Target, a GTA-gp10 family protein from Lichenihabitans psoromatis (possibly a single domain of it): MGERQYGVEAIFAGDPVRFDLRPDQASVESLEAAIGSPFAAFTRFRDGLWTISDIRMVLGHAYPDAVLMQGLTRVAAVDAAIVARPAATYAPLAIKILEAFLFGLAADQVRFVEGPAL

Starting minibinder: MEELDKEGYKEVELDDEEFEELLDEIERVGRRYKGKSQKGRDLVEFARYLRRERDKEDFIEKIYNFLRYMFLTNPDGEESKAFLAVYRKFMER

Structure prediction before any mutation:
Amino acid sequence: MGERQYGVEAIFAGDPVRFDLRPDQASVESLEAAIGSPFAAFTRFRDGLWTISDIRMVLGHAYPDAVLMQGLTRVAAVDAAIVARPAATYAPLAIKILEAFLFGLAADQVRFVEGPAL
Amino acid sequence: MEELDKEGYKEVELDDEEFEELLDEIERVGRRYKGKSQKGRDLVEFARYLRRERDKEDFIEKIYNFLRYMFLTNPDGEESKAFLAVYRKFMER
């Protein structure tokens, strides 16, 4: 039995990135201000009721500070990647990020694999 | 919070009837608080979410982690404390 993992590893805009919603009070309060309840967002996303703004906020809040450059916010860094692709592309990643935050993932489920392109 | 983290290292096996009772208790806590907070509404929906899931292998871990989430964001909330009491009732048998 392995420990549950709360981050998601993906290739994002060509680079390996570990998305983590960070389980501290300030980070979660910021997330809740942006998207409301993370659990309600998780269920909305699974039902296909996401918006681009929801995806931006989930990915942005989970984006690592270590890769930010010269005053960019996490959300601004994510925006460039999202604009370059169809809006629905990142909904599955956002779902997995929320799932990891809420429930944890088994160690062998941490890596996100992008679905087939059109 | 740290005491809750230690609780998460204990594995407890519940049979199907005990799982249904646990989910009923979680939902009852949620219903008590749903008119007062989003966390109360979330508890109702969380119990319903777990009831719809067919694979029960990780239900206890999911419940523990959701409890961790609730205490992280709402440690003094009555709904968080009530949920912890339900969790302990079933895990300390």

The site was a largely helical patch with the target's hydrophobic F39, F42, L102 and F103 at its center and charged R4, E32 and R46 around the rim. The binder lay against it with helices 3 and 4. All structures and binding changes here were computed, not measured, and reflect how a structure prediction model judged each interface.

## Mutant 1

D58E, N65H and T73K changed helix 4 of the starting binder. D58 had formed a salt bridge with target R4, N65 had packed against and hydrogen-bonded to target Y6 and F103 (the latter through its backbone), and T73 had rested on target V28. The combination was predicted to reduce affinity. E58 kept the salt bridge, K73 added one to target E32, and H65 lost the backbone bond and the packing on Y6. Histidine may have fitted poorly, but no change was isolated.

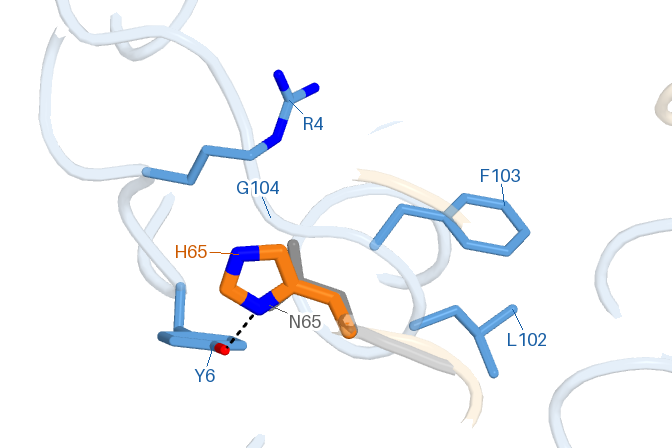
N65H beside target R4, Y6 and F103, with the old side chain gray, the new one orange and target residues blue. These views use one predicted model apiece and draw its polar contacts as dashes; the text counts only contacts that most of the models share.

## Mutant 2

K39R, F46Q and E61Y replaced a salt bridge to target E32, a ring on target F39 and F103, and a salt bridge to target R4, respectively. Predicted affinity turned out far lower, and the model could not place the binder reliably. Polar glutamine in the hydrophobic center was a plausible cause, though the other changes may have contributed.

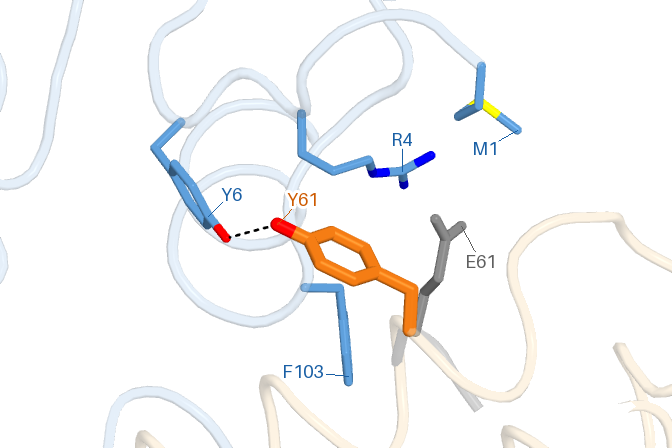
E61Y with target M1, R4, Y6 and F103.

## Mutant 3

P75A changed a binder loop residue that had no lasting contact with the target. Its computed effect on binding was favorable, and this mutant became the current lead. A75 made no steady contact either, but binder L72 gained packing on target V28, and T73 on target Q25. Removing the rigid proline may have let the end of helix 4 settle closer.

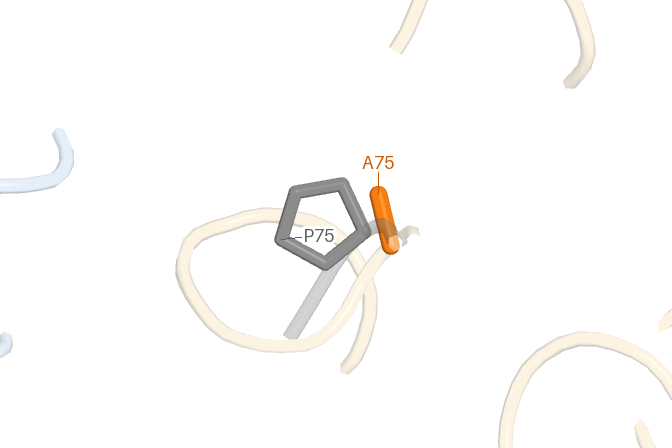
P75A, with no target residue near enough to draw.

## Mutant 4

D58E, E61V and K62V altered the early part of helix 4. D58 and E61 had paired with target R4, E61 also touching M1, while K62 had lain on target F103. The model rated the binder likely tighter than the current lead, and all three changes were carried forward.

E58 had no steady contact, V61 packed on R4 and V62 on F103. Binder R54 now formed a salt bridge with target E99, despite sitting near the like-charged R4. Valine plausibly suited the F103 ring better than lysine, but the gain belonged to the set as a whole.

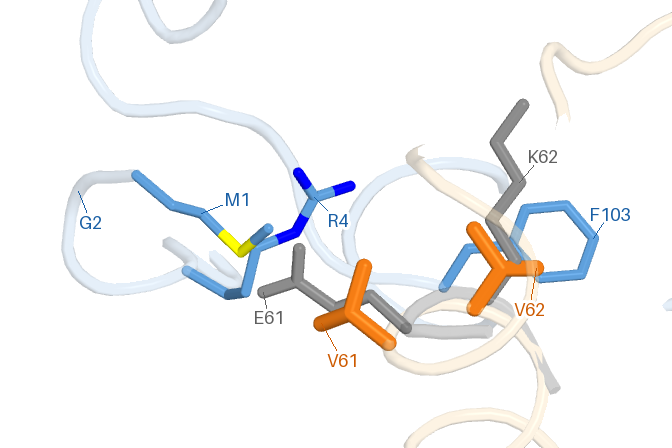
E61V and K62V with target M1, R4 and F103.

## Mutant 5

E45I replaced a helix 3 glutamate that had packed on target F39. It was expected to bind on par with the current lead and was not kept. I45 touched the same ring, and binder E11 picked up target M1. Extra hydrophobicity at this position apparently offered little.

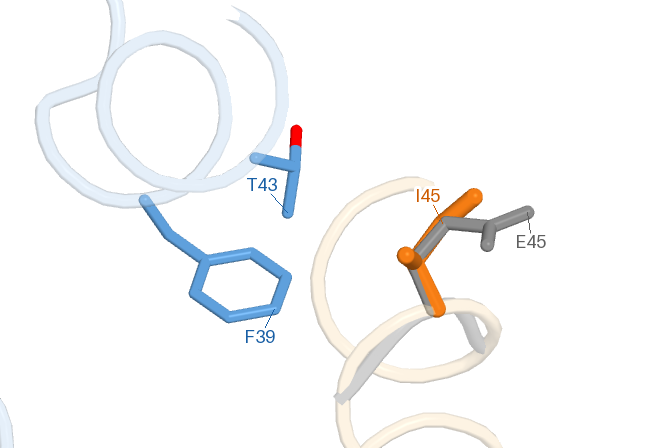
E45I with target F39 and T43.

## Mutant 6

D42M, F66M and Y69W came together. D42 had hydrogen-bonded to target S37 and touched F39. F66 had packed on target F39, L102 and F103, and Y69 on target P38, F101 and L102, with a hydrogen bond to E32. The set was predicted to reduce affinity sharply and gave no dependable complex. Reshaping several central side chains at once probably spoiled the fit.

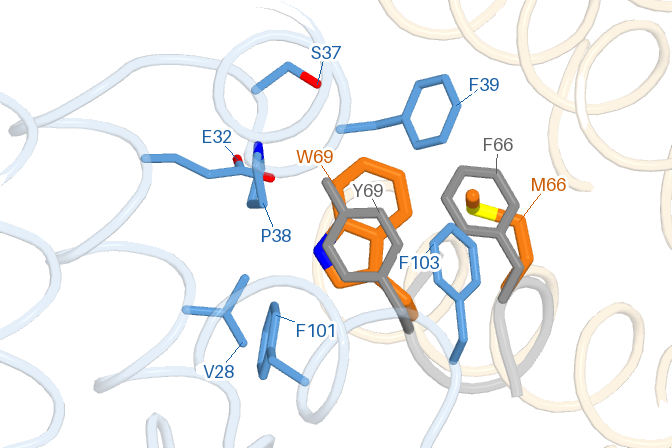
Y69W and F66M with target E32, P38, F39, F101 and F103.

## Mutant 7

Y49Q, E53D and L72F replaced a ring on target F39, F42 and F103, a salt bridge to target R46, and a leucine on target P23 and V28. Modelled affinity came out lower.

Q49 traded aromatic packing for hydrogen bonds to target T43 and R46, the shorter D53 hardly reached R46, and F72 added target F101. The binder also lost R54's salt bridge and F66's backbone bond to target L102. The new contacts seemingly did not repay these losses.

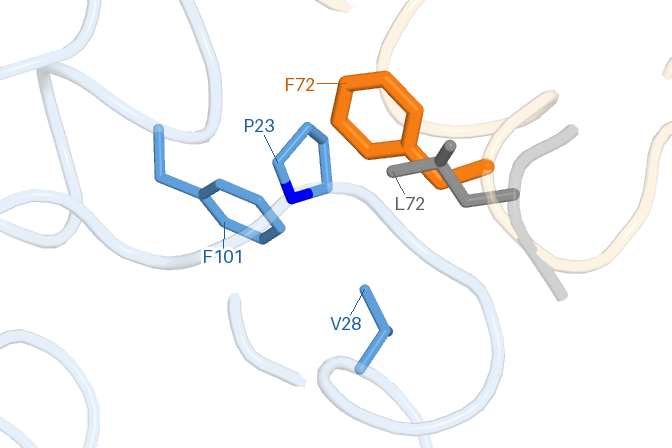
L72F with target P23, V28 and F101.

## Mutant 8

R54E reversed the charge of the binder loop residue that had paired with target E99 near R4. The predicted effect was unfavorable. E54 made no steady contact, which suggested that the attraction to E99 had been worth more than any repulsion from R4.

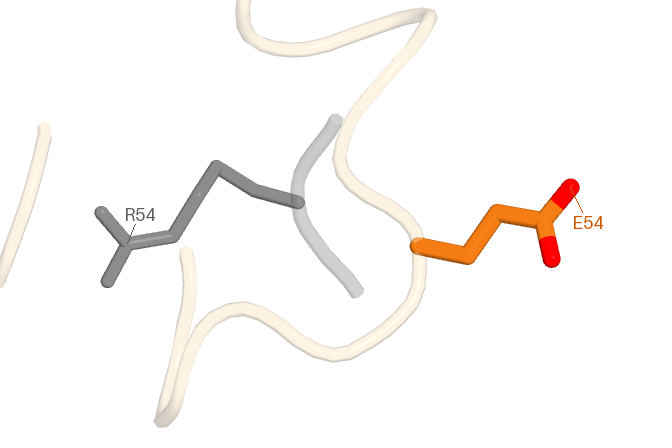
R54E, with the old binder laid onto the new pose and no target residue near enough to draw.

## Mutant 9

F66K put lysine in place of the helix 4 ring lying among target F39, L102 and F103. The binder was modelled as much looser than the current lead, with no trustworthy docked position. This single change was enough, probably because it both removed central packing and put a charge against hydrophobic side chains.

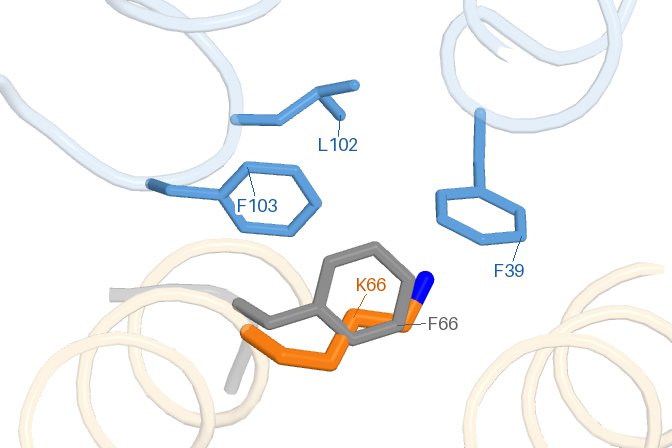
F66K with target F39, L102 and F103.

## Mutant 10

D42S, Y49S and R68Q shortened three binder side chains. D42 had met target S37 and F39, Y49 the target's phenylalanine cluster, and R68 target Y6. Far weaker binding than the current lead was expected, and the binder's placement was uncertain. Serine could hardly have covered the surface that Y49 did, though that loss was not tested alone.

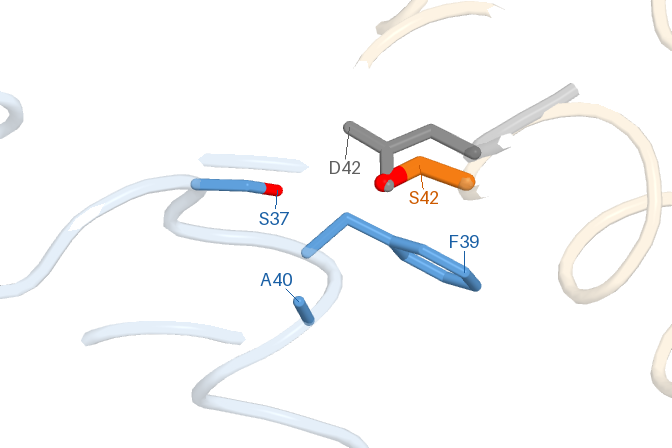
D42S laid onto the earlier design's pose, with target S37, F39 and A40.

## Mutant 11

Y49F, N65H and M70I changed the ring on the target's phenylalanines, the asparagine on target Y6 and F103, and a methionine without steady target contact. Together they were computed to reduce affinity.

F49 kept the ring's contacts and I70 stayed off the target. H65 again gave up the Y6 packing and the F103 backbone bond. Binder E58 gained a salt bridge to target R4, while Y69 lost its bond to target E32. The recurrence of N65H cast suspicion on histidine without proving it responsible.

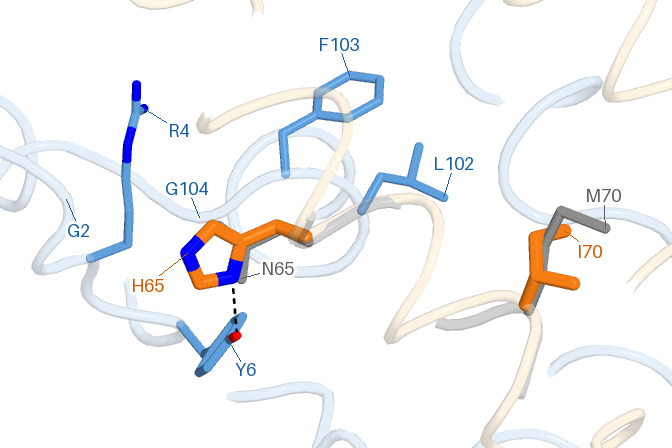
N65H and M70I with target R4, Y6, L102 and F103.

## Mutant 12

L72S shrank the binder residue resting on target P23 and V28. Predicted affinity was essentially unchanged, and the current lead stayed. S72 only grazed target P23, Q25 and V28, while binder R68 gained a hydrogen bond to target Y6. This edge packing seemed dispensable, or easily compensated.

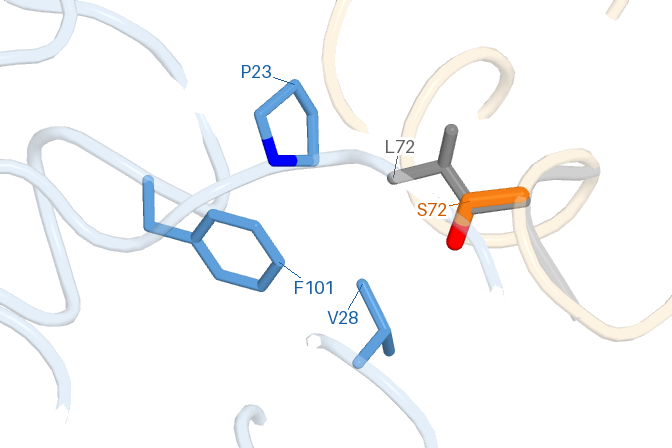
L72S with target P23, V28 and F101.

## Mutant 13

L72M gave that same contact with target P23 and V28 a longer, flexible side chain. The computed effect was about nil. M72 kept both partners and reached target F101, so the position appeared tolerant of size without rewarding extra contact.

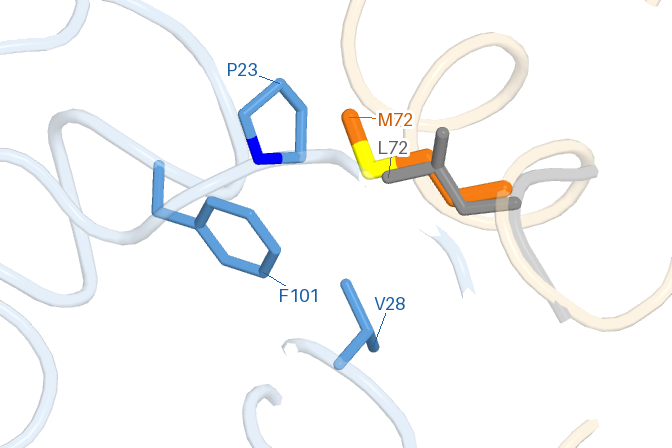
L72M with target P23, V28 and F101.

## Mutant 14

N65E replaced the asparagine bonded to target Y6 and the F103 backbone. The model put the binder roughly level with the current lead, which was retained.

E65 packed on target R4, Y6 and F103 and still bonded to Y6, as did binder R68. Hydrogen bonds from binder positions 65, 66 and 69 to target F103, L102 and E32, respectively, disappeared. The F103 backbone bond therefore looked optional. Glutamate may have been tolerated because, unlike histidine, it kept the packing on Y6.

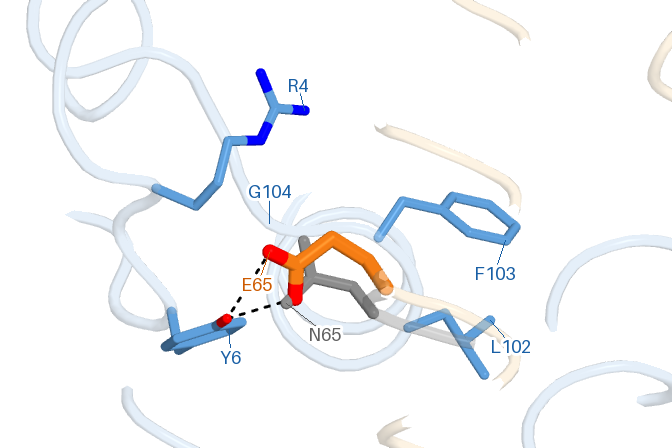
N65E with target R4, Y6 and F103.

## Mutant 15

F46W and F66Y enlarged two binder rings that had packed on target F39 and F103, and E53T replaced the partner of target R46. The mutant was expected to bind much more weakly than the current lead, and no reliable arrangement emerged. The center may have lacked room for larger rings, although removing the salt bridge could also have mattered.

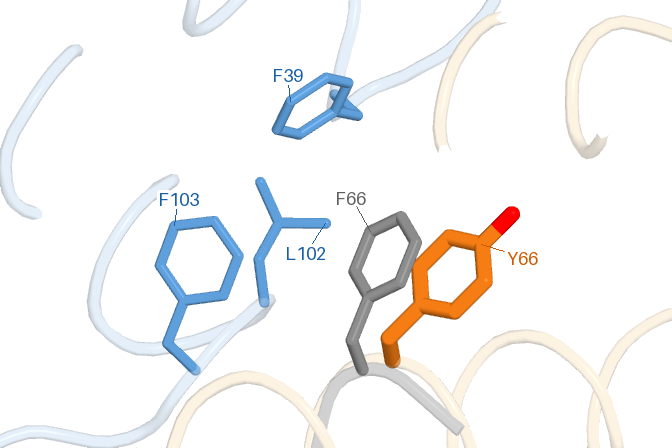
F66Y laid onto the earlier design's pose, with target F39, L102 and F103.

## Mutant 16

D42W, E45D and F66W altered three binder residues that had all touched target F39. They were predicted to reduce affinity severely, leaving the docking unresolved. Two tryptophans around the same target ring plausibly crowded it.

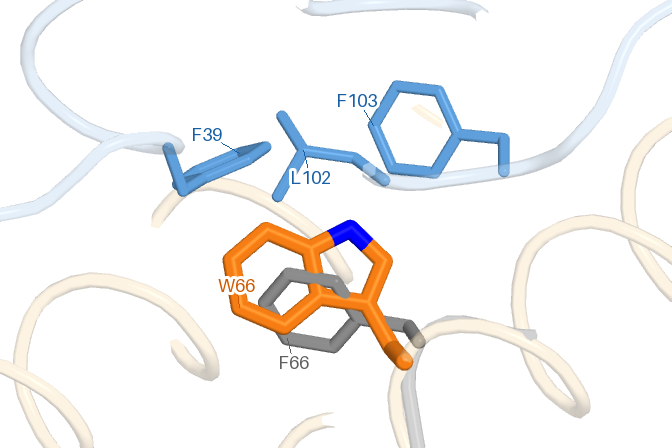
F66W laid onto the earlier design's pose, with target F39, L102 and F103.

## Mutant 17

E11L, E45L and R54H changed a loop residue brushing target M1, a contact with target F39, and the partner of target E99. Computed affinity turned out lower. L45 still packed on F39, but neither L11 nor H54 held a steady contact. Since the similar E45I had been neutral and R54E unfavorable, the lost salt bridge was the likeliest explanation.

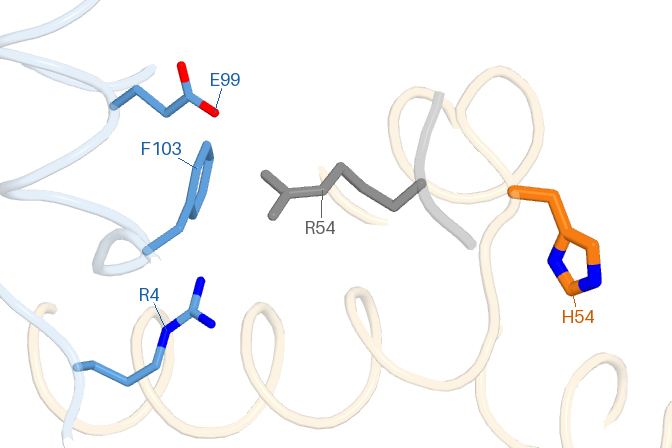
R54H with target R4, E99 and F103.

## Mutant 18

F46K, E57K and V62S replaced the ring on target F39 and F103, a glancing contact with target M1, and the valine on F103. The predicted effect was strongly unfavorable, and the model found no convincing complex. Putting charged and polar groups against F103 probably undermined the hydrophobic center.

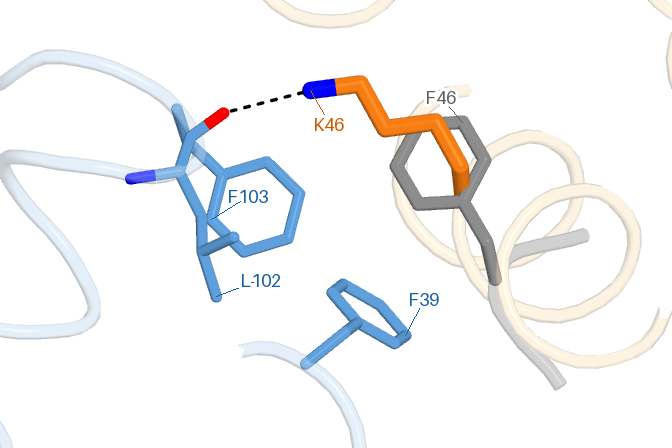
F46K with target F39, L102 and F103.

## Mutant 19

Y69F removed the hydroxyl that had bonded to target E32 from a ring lying on target P38, F101 and L102. The binder was predicted to hold about as tightly as the current lead, and the change was not kept. F69 preserved the packing, suggesting that the hydrogen bond had added little.

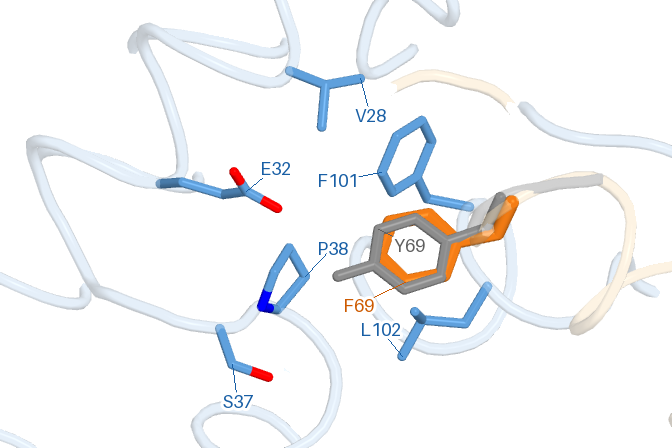
Y69F with target E32, P38, F101 and L102.

## The best design

Mutant 4 was the best overall, carrying D58E, E61V, K62V and P75A. It had a confidently modelled interface and was predicted to bind better than the starting design.

Final sequence: MEELDKEGYKEVELDDEEFEELLDEIERVGRRYKGKSQKGRDLVEFARYLRRERDKEEFIVVIYNFLRYMFLTNADGEESKAFLAVYRKFMER

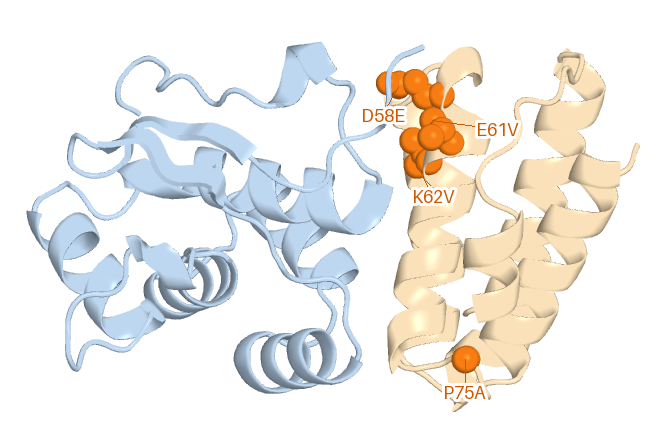
The final complex, with the target pale blue, the binder pale orange and side chains that differ from the start as orange spheres.

## What the target wanted

The predictions favored hydrophobic cover for target F39, F42, L102 and F103, supplied by binder F46, Y49, V62, F66 and Y69. The evidence was most direct at 66, where lysine alone undid the predicted complex. Every mutant that replaced F46 or F66, or put a small polar residue at 49, fared worse, though most carried several changes. At 69, either tyrosine or phenylalanine served.

Around the rim, the predictions favored arginine at binder position 54 to meet target E99, alanine over proline at 75, and E58, V61 and V62 as a set. The best design also kept binder K39, D42 and E53 against target E32, S37 and R46, but their separate worth was untested. Position 65 accepted asparagine or glutamate against target Y6, while 45 and 72 tolerated substitution without gain.

The predictions argued against charge at 66 and against giving up R54. Less directly, they argued against polar or bulkier side chains in the hydrophobic center and against histidine at 65.